The binder covers a long stretch of the transcriptional regulator MraZ, where helices flank a patch of strands and loops and hydrophobic side chains mix with charged ones. It is a 63-residue minibinder made of two helices and a connecting loop.

Target sequence: MAGLPPLLLGTYTPKIDAKGRMALPAKFRSQLGQGLVMARGQERCVYLLPFDEFRRIASQIQRVSVGNKAAREYLRVFLSGAVDQQPDKQGRVLVPQMLRDYANLGSDVVVIGVGTRAELWNKDTWESYLAEKEEGYSDIADDVLPEVEF

Starting binder: ESEAEKMKRKGREFLALIFQYDETARLIWIAHHKGKITEEQAERLFEAAYMYLETQMDEVLNQ

Structure prediction before any mutation:
């Protein structure tokens, strides 16, 4: 069996309060509750990463960045937007204003678990993304998942 | 191919693999959300996608 950490899976619709705090979904607290990194994600979402996963990604990009401007720029954006967070005693985390601006986050948000990370999305943006991907789902599933038995 | 061109190609390929994995992870979520796969099947797919990414990144780095 691969040595993967416990996987994050699920969908939650917490609220971000006026101070920028959001309750971390209880199901995700075993992987994220001792500390997490928030970083800029693809599609203008916020990644919620266990510390080990963040370090793994950063290290991998660093290995190719010396000879590649795009990799250096991606790494710079990834690291400069990254914020260490510790949930408080009620399990809430601060989503910094910089990341709320990046992902256009209001009070209504969506948090999804997608394996090794969770993602925090603007609710309307997520619904549009999901609708787009669902419309083309059968073609994508045939291309992306052909190797997995059901 | 010069060393400079080789390093640019490796970086480009490496980033493409990371982005592909990010997309694949979301597609697995969609399949589970639509009820096409069980939670156990989604977990196996996440593991397979992760192992595929690791294998492909190793291949790029060893070029």
């Amino acid at each position: 069996m691969a040595g993967l950490p416990p996987l994050l899976l699920g969908t939650y619709t917490p609220k971000i309060d006026a101070k920028g705090r959001m309750a971390l979904p209880a199901k995700f607290r075993s992987q994220l509750g001792q500390g997490l990194v928030m970083a800029r994600g693809q599609e203008r979402c916020v990644y919620l990463l266990p510390f080990d996963e963040f370090r793994r990604i950063a290290s991998q990009i660093q290995r190719v960045s010396v000879g590649n401007k795009a990799a250096r720029e991606y790494l710079r954006v990834f690291l400069s937007g990254a914020v260490d967070q510790q949930p408080d005693k009620q399990g809430r985390v601060l989503v910094p204003q910089m990341l709320r601006d990046y992902a256009n986050l209001g009070s209504d948000v969506v948090v999804i678990g997608v394996g090794t990370r969770a993602e925090l999305w603007n609710k309307d943006t997520w619904e549009s993304y999901l609708a787009e991907k669902e419309e083309g789902y059968s073609d994508i599933a045939d291309d992306v998942l052909p190797e997995v038995e059901f | 191919e010069s060393e400079a061109e080789k390093m640019k190609r490796k970086g480009r390929e490496f980033l493409a693999l990371i982005f592909q994995y990010d997309e694949t992870a979301r597609l697995i979520w969609i399949a589970h959300h639509k009820g096409k796969i069980t939670e156990e099947q989604a977990e196996r797919l996440f593991e397979a996608a992760y192992m595929y990414l690791e294998t492909q990144m190793d291949e790029v780095l060893n070029q």

Every structure and every change in binding described here is a prediction, with no measurement behind it. Each mutant is built on the current lead, initially the starting binder, and compared with it.

## Mutant 1: E54L

Q: What does E54L do in helix 2?

A: It leaves the ranking about the same. Leucine gives up the glutamate's salt bridge to target R56 and hydrogen bond to target Q60, which suggests that these polar links add little net benefit.

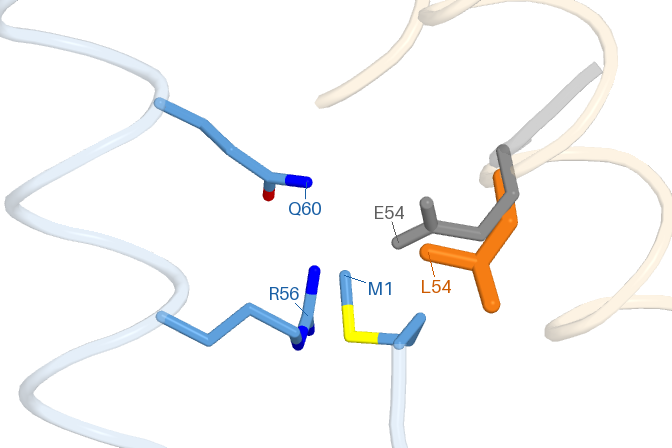
E54L near target R56 and Q60, with the old side chain gray, the new one orange and target residues blue. Only one of the repeated predictions is pictured each time, with dashes for its possible hydrogen bonds; a bond that most other predictions lack is treated as absent in the text.

## Mutant 2: D22N/F46Y

Q: How does D22N/F46Y, one substitution in each helix, fare?

A: Predicted binding is essentially unchanged. Asparagine replaces the salt bridge to target R117 with hydrogen bonding and switches from target Y47 to Q42, perhaps an even trade. Tyrosine occupies the same patch as phenylalanine.

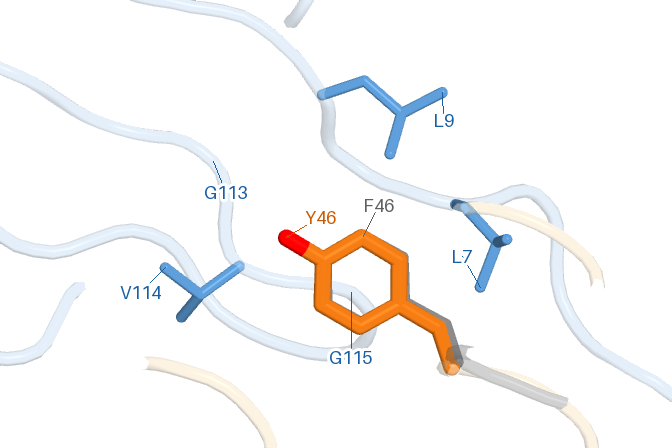
F46Y beside target L7, L9, V114 and G115.

## Mutant 3: D22N/L45F/F46I

Q: And the combination D22N/L45F/F46I?

A: It ranks lower. In the current lead, binder L45 rests on target L145, V148 and F150, and binder F46 on target L7, L9, V114 and G115. Reshaping both may spoil the fit, but the mutant's placement is too uncertain to tell.

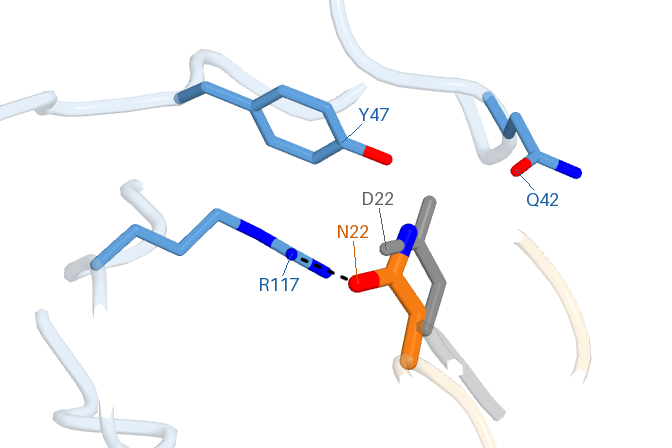
D22N with target Q42, Y47 and R117.

## Mutant 4: A25I/W29H/L61H

Q: What comes of A25I/W29H/L61H?

A: A large predicted gain makes this the current lead. Isoleucine offers target V114 more hydrophobic surface than alanine. Binder H29 keeps tryptophan's packing on target I112, V114 and W126 and its hydrogen bond to T11, while its bond to the target backbone moves from G10 to G113. Binder H33 also gains a bond to target T11, whereas binder H61 only grazes the target. A better fit along helix 1 is plausible, though no substitution is tested alone.

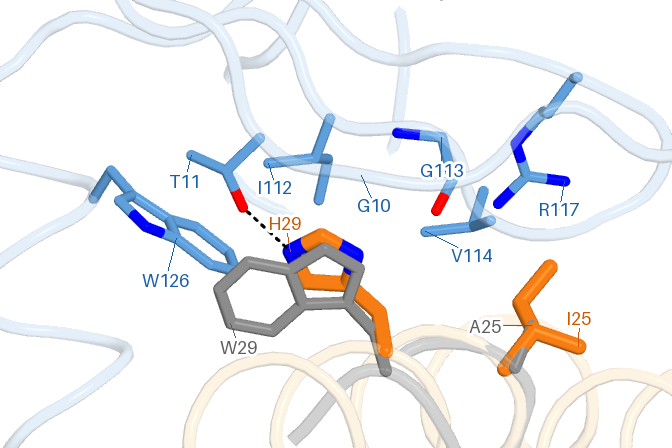
W29H and A25I among target T11, G113, V114 and W126.

## Mutant 5: H29N

Q: What happens with H29N, a smaller polar side chain in helix 1?

A: The calculation strongly disfavors it. Asparagine lacks the ring that lies against target V114 and W126, so lost packing could matter in this background, but there is no reliable model of the complex to check.

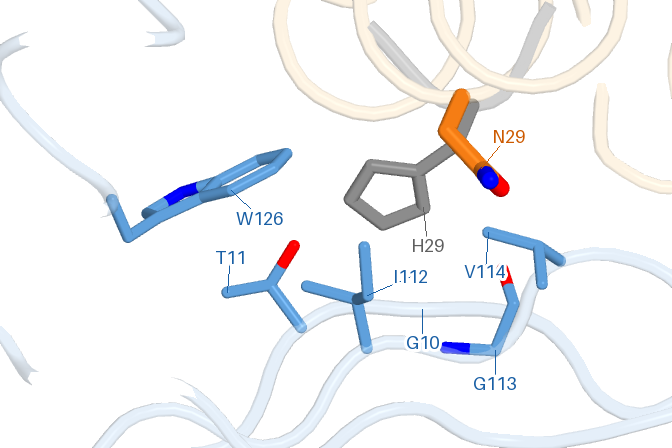
H29N laid onto the current lead's pose, near target T11, V114 and W126.

## Mutant 6: R26G/K36L

Q: Where does R26G/K36L, which removes two positive charges, rank?

A: Far lower, and its binding position is unresolved. Binder R26 normally forms a salt bridge with target E119, bonds to the backbone of Q42 and lies against W121 and Y129. Glycine can do none of this, although the loop substitution beside target Y137 may share the blame.

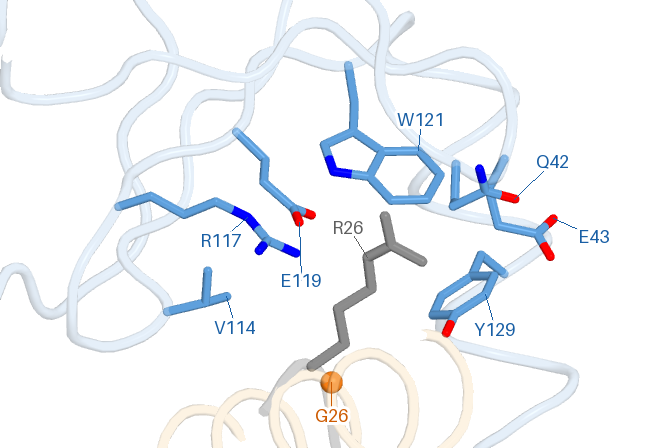
R26G laid onto the current lead's pose, near target Q42, E119, W121 and Y129.

## Mutant 7: R26M/I30L/Y50Q

Q: How does R26M/I30L/Y50Q compare?

A: It underperforms badly in silico. Methionine reaches target W126 and Y129 but cannot reproduce arginine's salt bridge or hydrogen bond. Binder L30 keeps most of isoleucine's neighbors, while Q50 loses touch with target L4. The missing polar links at position 26 are one likely cause.

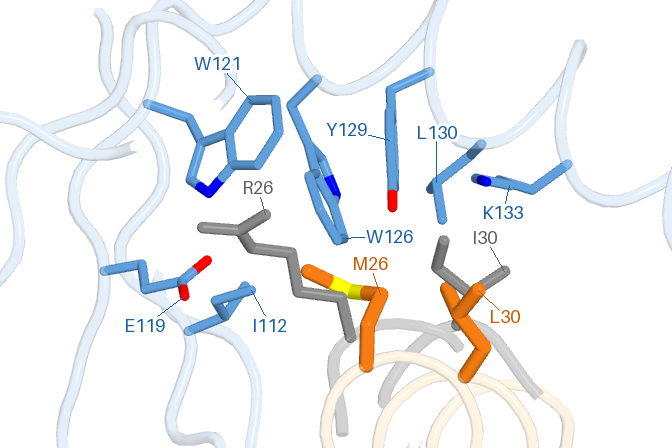
R26M and I30L with target E119, W126, Y129 and L130.

## Mutant 8: R12D

Q: What does the charge reversal R12D do early in helix 1?

A: The mutant is predicted to bind much more tightly and becomes the current lead. Arginine only brushes target N68, whereas the shorter aspartate hydrogen-bonds to it. Binder M7 gains contact with target V66, and the backbones of binder K8 and target G67 form a hydrogen bond, suggesting that the helix settles more snugly against this loop.

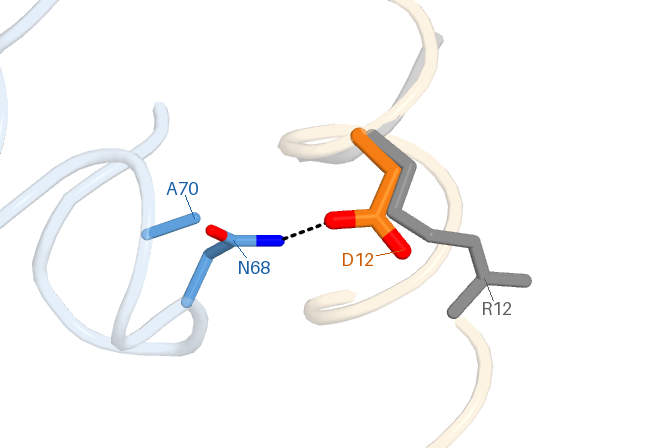
R12D beside target N68 and A70.

## Mutant 9: A49I

Q: Does A49I in helix 2 change anything?

A: The ranking hardly moves. Alanine sits at the fringe of target L145, and isoleucine finds no lasting partner, so the added bulk appears to go unused.

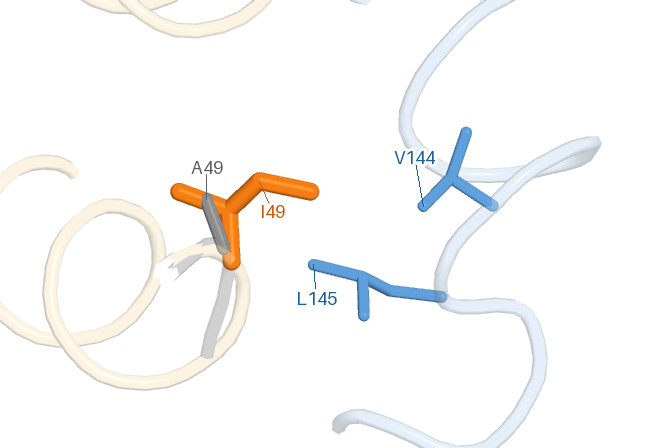
A49I near target V144 and L145.

## Mutant 10: L15S/I25L/R26I

Q: What is the effect of L15S/I25L/R26I, all in helix 1?

A: A large predicted loss. Serine gives up leucine's packing on target A70, A71 and Y74, and binder I26 forfeits the polar links to target E119 and Q42. Binder L25 still meets target V114, so the other two substitutions are the likelier causes.

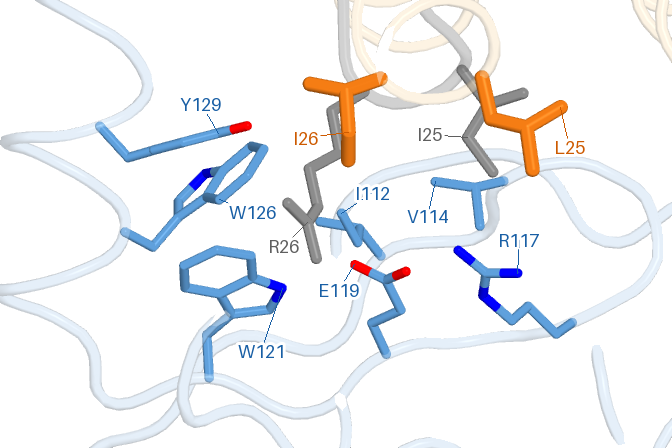
R26I and I25L with target V114, E119, W126 and Y129.

## Mutant 11: F14V/T24E/H29M

Q: Where does F14V/T24E/H29M land?

A: Roughly level with the current lead. Valine retains contact with target Q60 and V64, while glutamate scarcely reaches target V144. Methionine loses histidine's hydrogen bonds but still lies against target I112, V114 and W126, hinting that packing can suffice there.

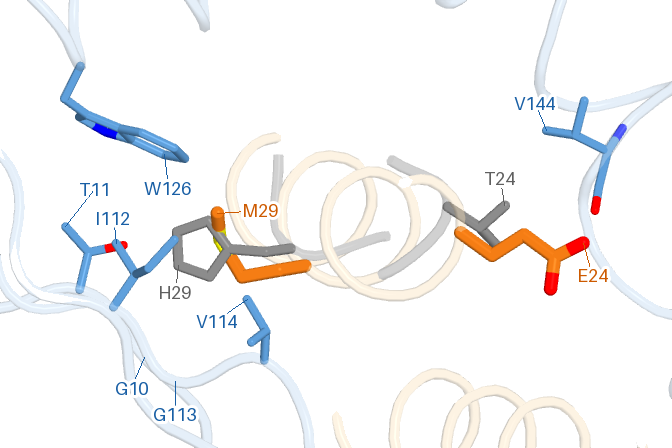
H29M and T24E with target I112, V114, W126 and V144.

## Mutant 12: K10M/I28K

Q: How is K10M/I28K, which removes one lysine and adds another, received?

A: It is disfavored by the calculation. Binder position 10 has no lasting target contact either way. Binder K28 brings a charge against hydrophobic target V144, and binder L45 loses target V148 and F150 as contacts reshuffle. The lysine may be disturbing this greasy target loop.

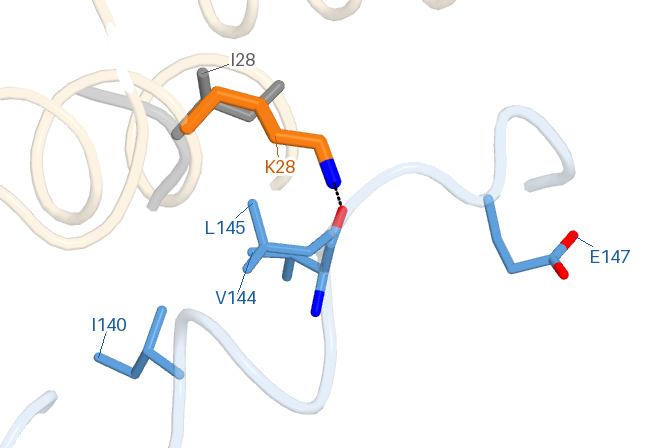
I28K among target I140, V144 and L145.

## Mutant 13: K36R

Q: What about K36R in the connecting loop?

A: There is no clear predicted change. Lysine leans on target Y137, while arginine forms a salt bridge and hydrogen bond with target E134 instead. The two arrangements seem to be of similar value.

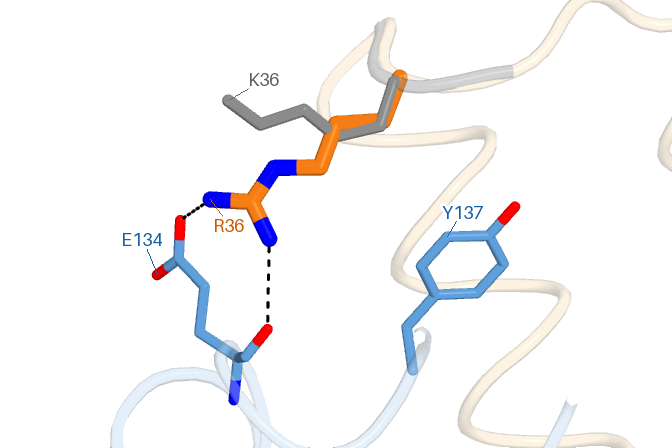
K36R with target E134 and Y137.

## Mutant 14: D12F/I30L/E47R

Q: How does D12F/I30L/E47R perform?

A: It is predicted to bind more weakly. Phenylalanine touches target A70 but loses the hydrogen bond to N68, and leucine drops contact with target W126 and Y129. Either could outweigh the arginine's added contact with target L7.

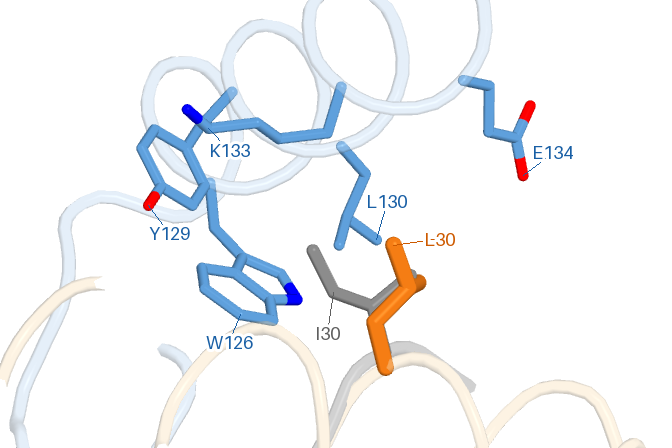
I30L beside target W126, Y129, L130 and K133.

## Mutant 15: Y50E

Q: What follows from Y50E, a ring exchanged for an acid in helix 2?

A: A predicted loss. Glutamate makes a salt bridge with target R56, but tyrosine both hydrogen-bonds to that residue and packs against it and target L4 and T116. A charge pair apparently cannot replace the ring's broad surface.

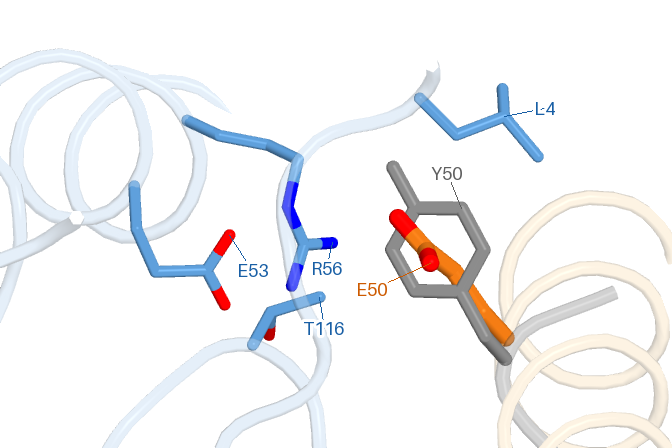
Y50E with target L4, R56 and T116.

## Mutant 16: A4E

Q: Does A4E, near the binder's N-terminus, matter?

A: It is about neutral in silico, consistent with neither side chain making sustained contact with MraZ.

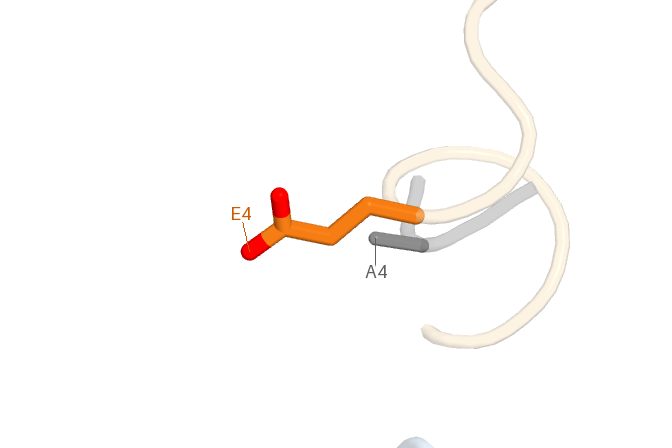
A4E, with no target residue close enough to draw.

## Mutant 17: F14I/F46Y

Q: What does replacing two phenylalanines in F14I/F46Y do?

A: It outperforms the current lead in silico and takes its place. Tyrosine keeps the ring's packing and adds a hydrogen bond to the backbone of target G113. Isoleucine retains only target V64, while neighboring binder L15 picks up target I61. Credit cannot be divided, especially as F46Y also appears in the neutral mutant 2.

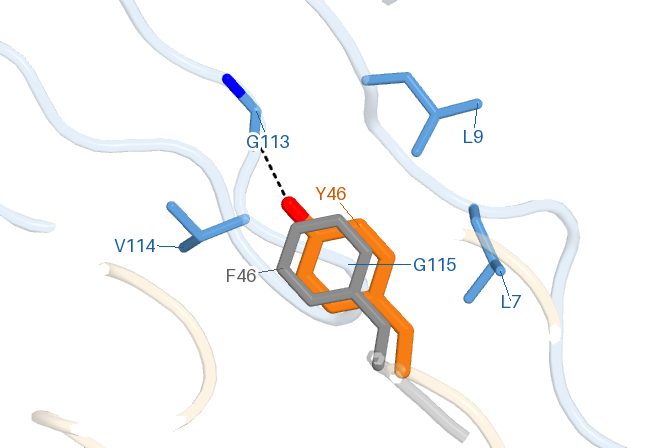
F46Y beside target L7, L9, G113 and V114.

## Mutant 18: H29N/Y46F

Q: How does H29N/Y46F fare on this background?

A: It ranks about the same. Asparagine packs less than histidine but hydrogen-bonds to target T11 and the backbones of G10 and G113, which may compensate. Phenylalanine loses tyrosine's bond to target G113 and keeps its packing.

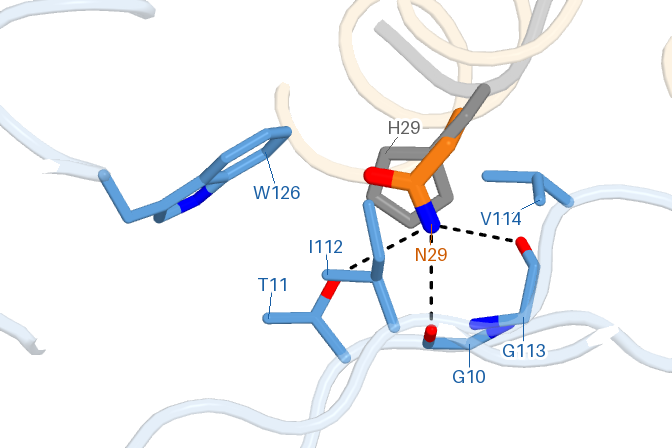
H29N with target G10, T11, I112 and G113.

## Mutant 19: H29N

Q: And H29N alone, with binder Y46 retained?

A: Predicted binding again holds steady, and the current lead stays. Asparagine makes the same bonds as in mutant 18, so the tyrosine hydroxyl seems to matter little here. The contrast with mutant 5 suggests that tolerance of H29N depends on the rest of the binder, though the contacts do not show why.

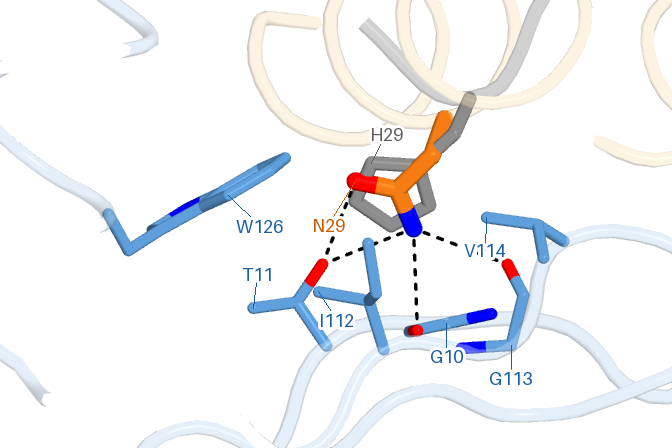
H29N among target G10, T11, G113 and W126.

## What MraZ wants from a binder

The best design is mutant 17, which carries R12D/F14I/A25I/W29H/F46Y/L61H and ranks far higher than the start in the calculation.

Final binder: ESEAEKMKRKGDEILALIFQYDETIRLIHIAHHKGKITEEQAERLYEAAYMYLETQMDEVHNQ

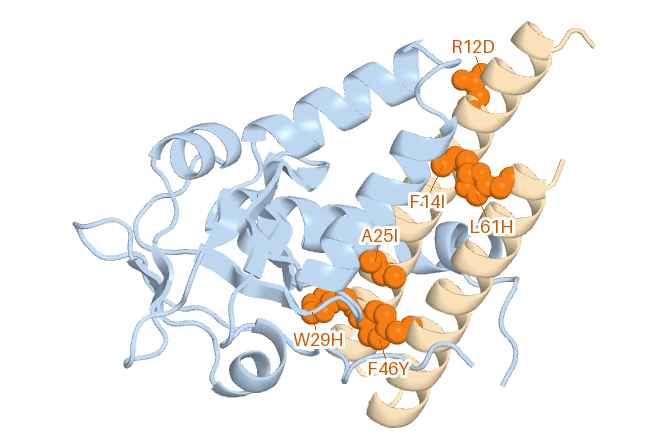
The final complex, with the target pale blue, the binder pale orange and side chains that differ from the start as orange spheres.

Along helix 1, the predictions favor aspartate at binder position 12, facing target N68, the only gain traced to a single substitution. They also favor arginine at 26, paired with target E119: every mutant lacking it ranks far lower, although each carries other substitutions. Hydrophobic binder L15, I25 and I30 supply the surrounding packing. At binder position 29, histidine combines packing with hydrogen bonds, while methionine and asparagine are tolerated in some backgrounds.

Along helix 2, the predictions favor an aromatic ring at binder position 46, against target L7, L9 and V114, and tyrosine at 50, against target L4 and R56. Binder positions 4, 36, 49 and 54 accept the substitutions tried.

The calculations argue against trading the ring at binder position 50 for a negative charge. Less directly, because the substitutions come in groups, they also discourage removing binder R26, placing lysine at 28 or shrinking L15 to serine.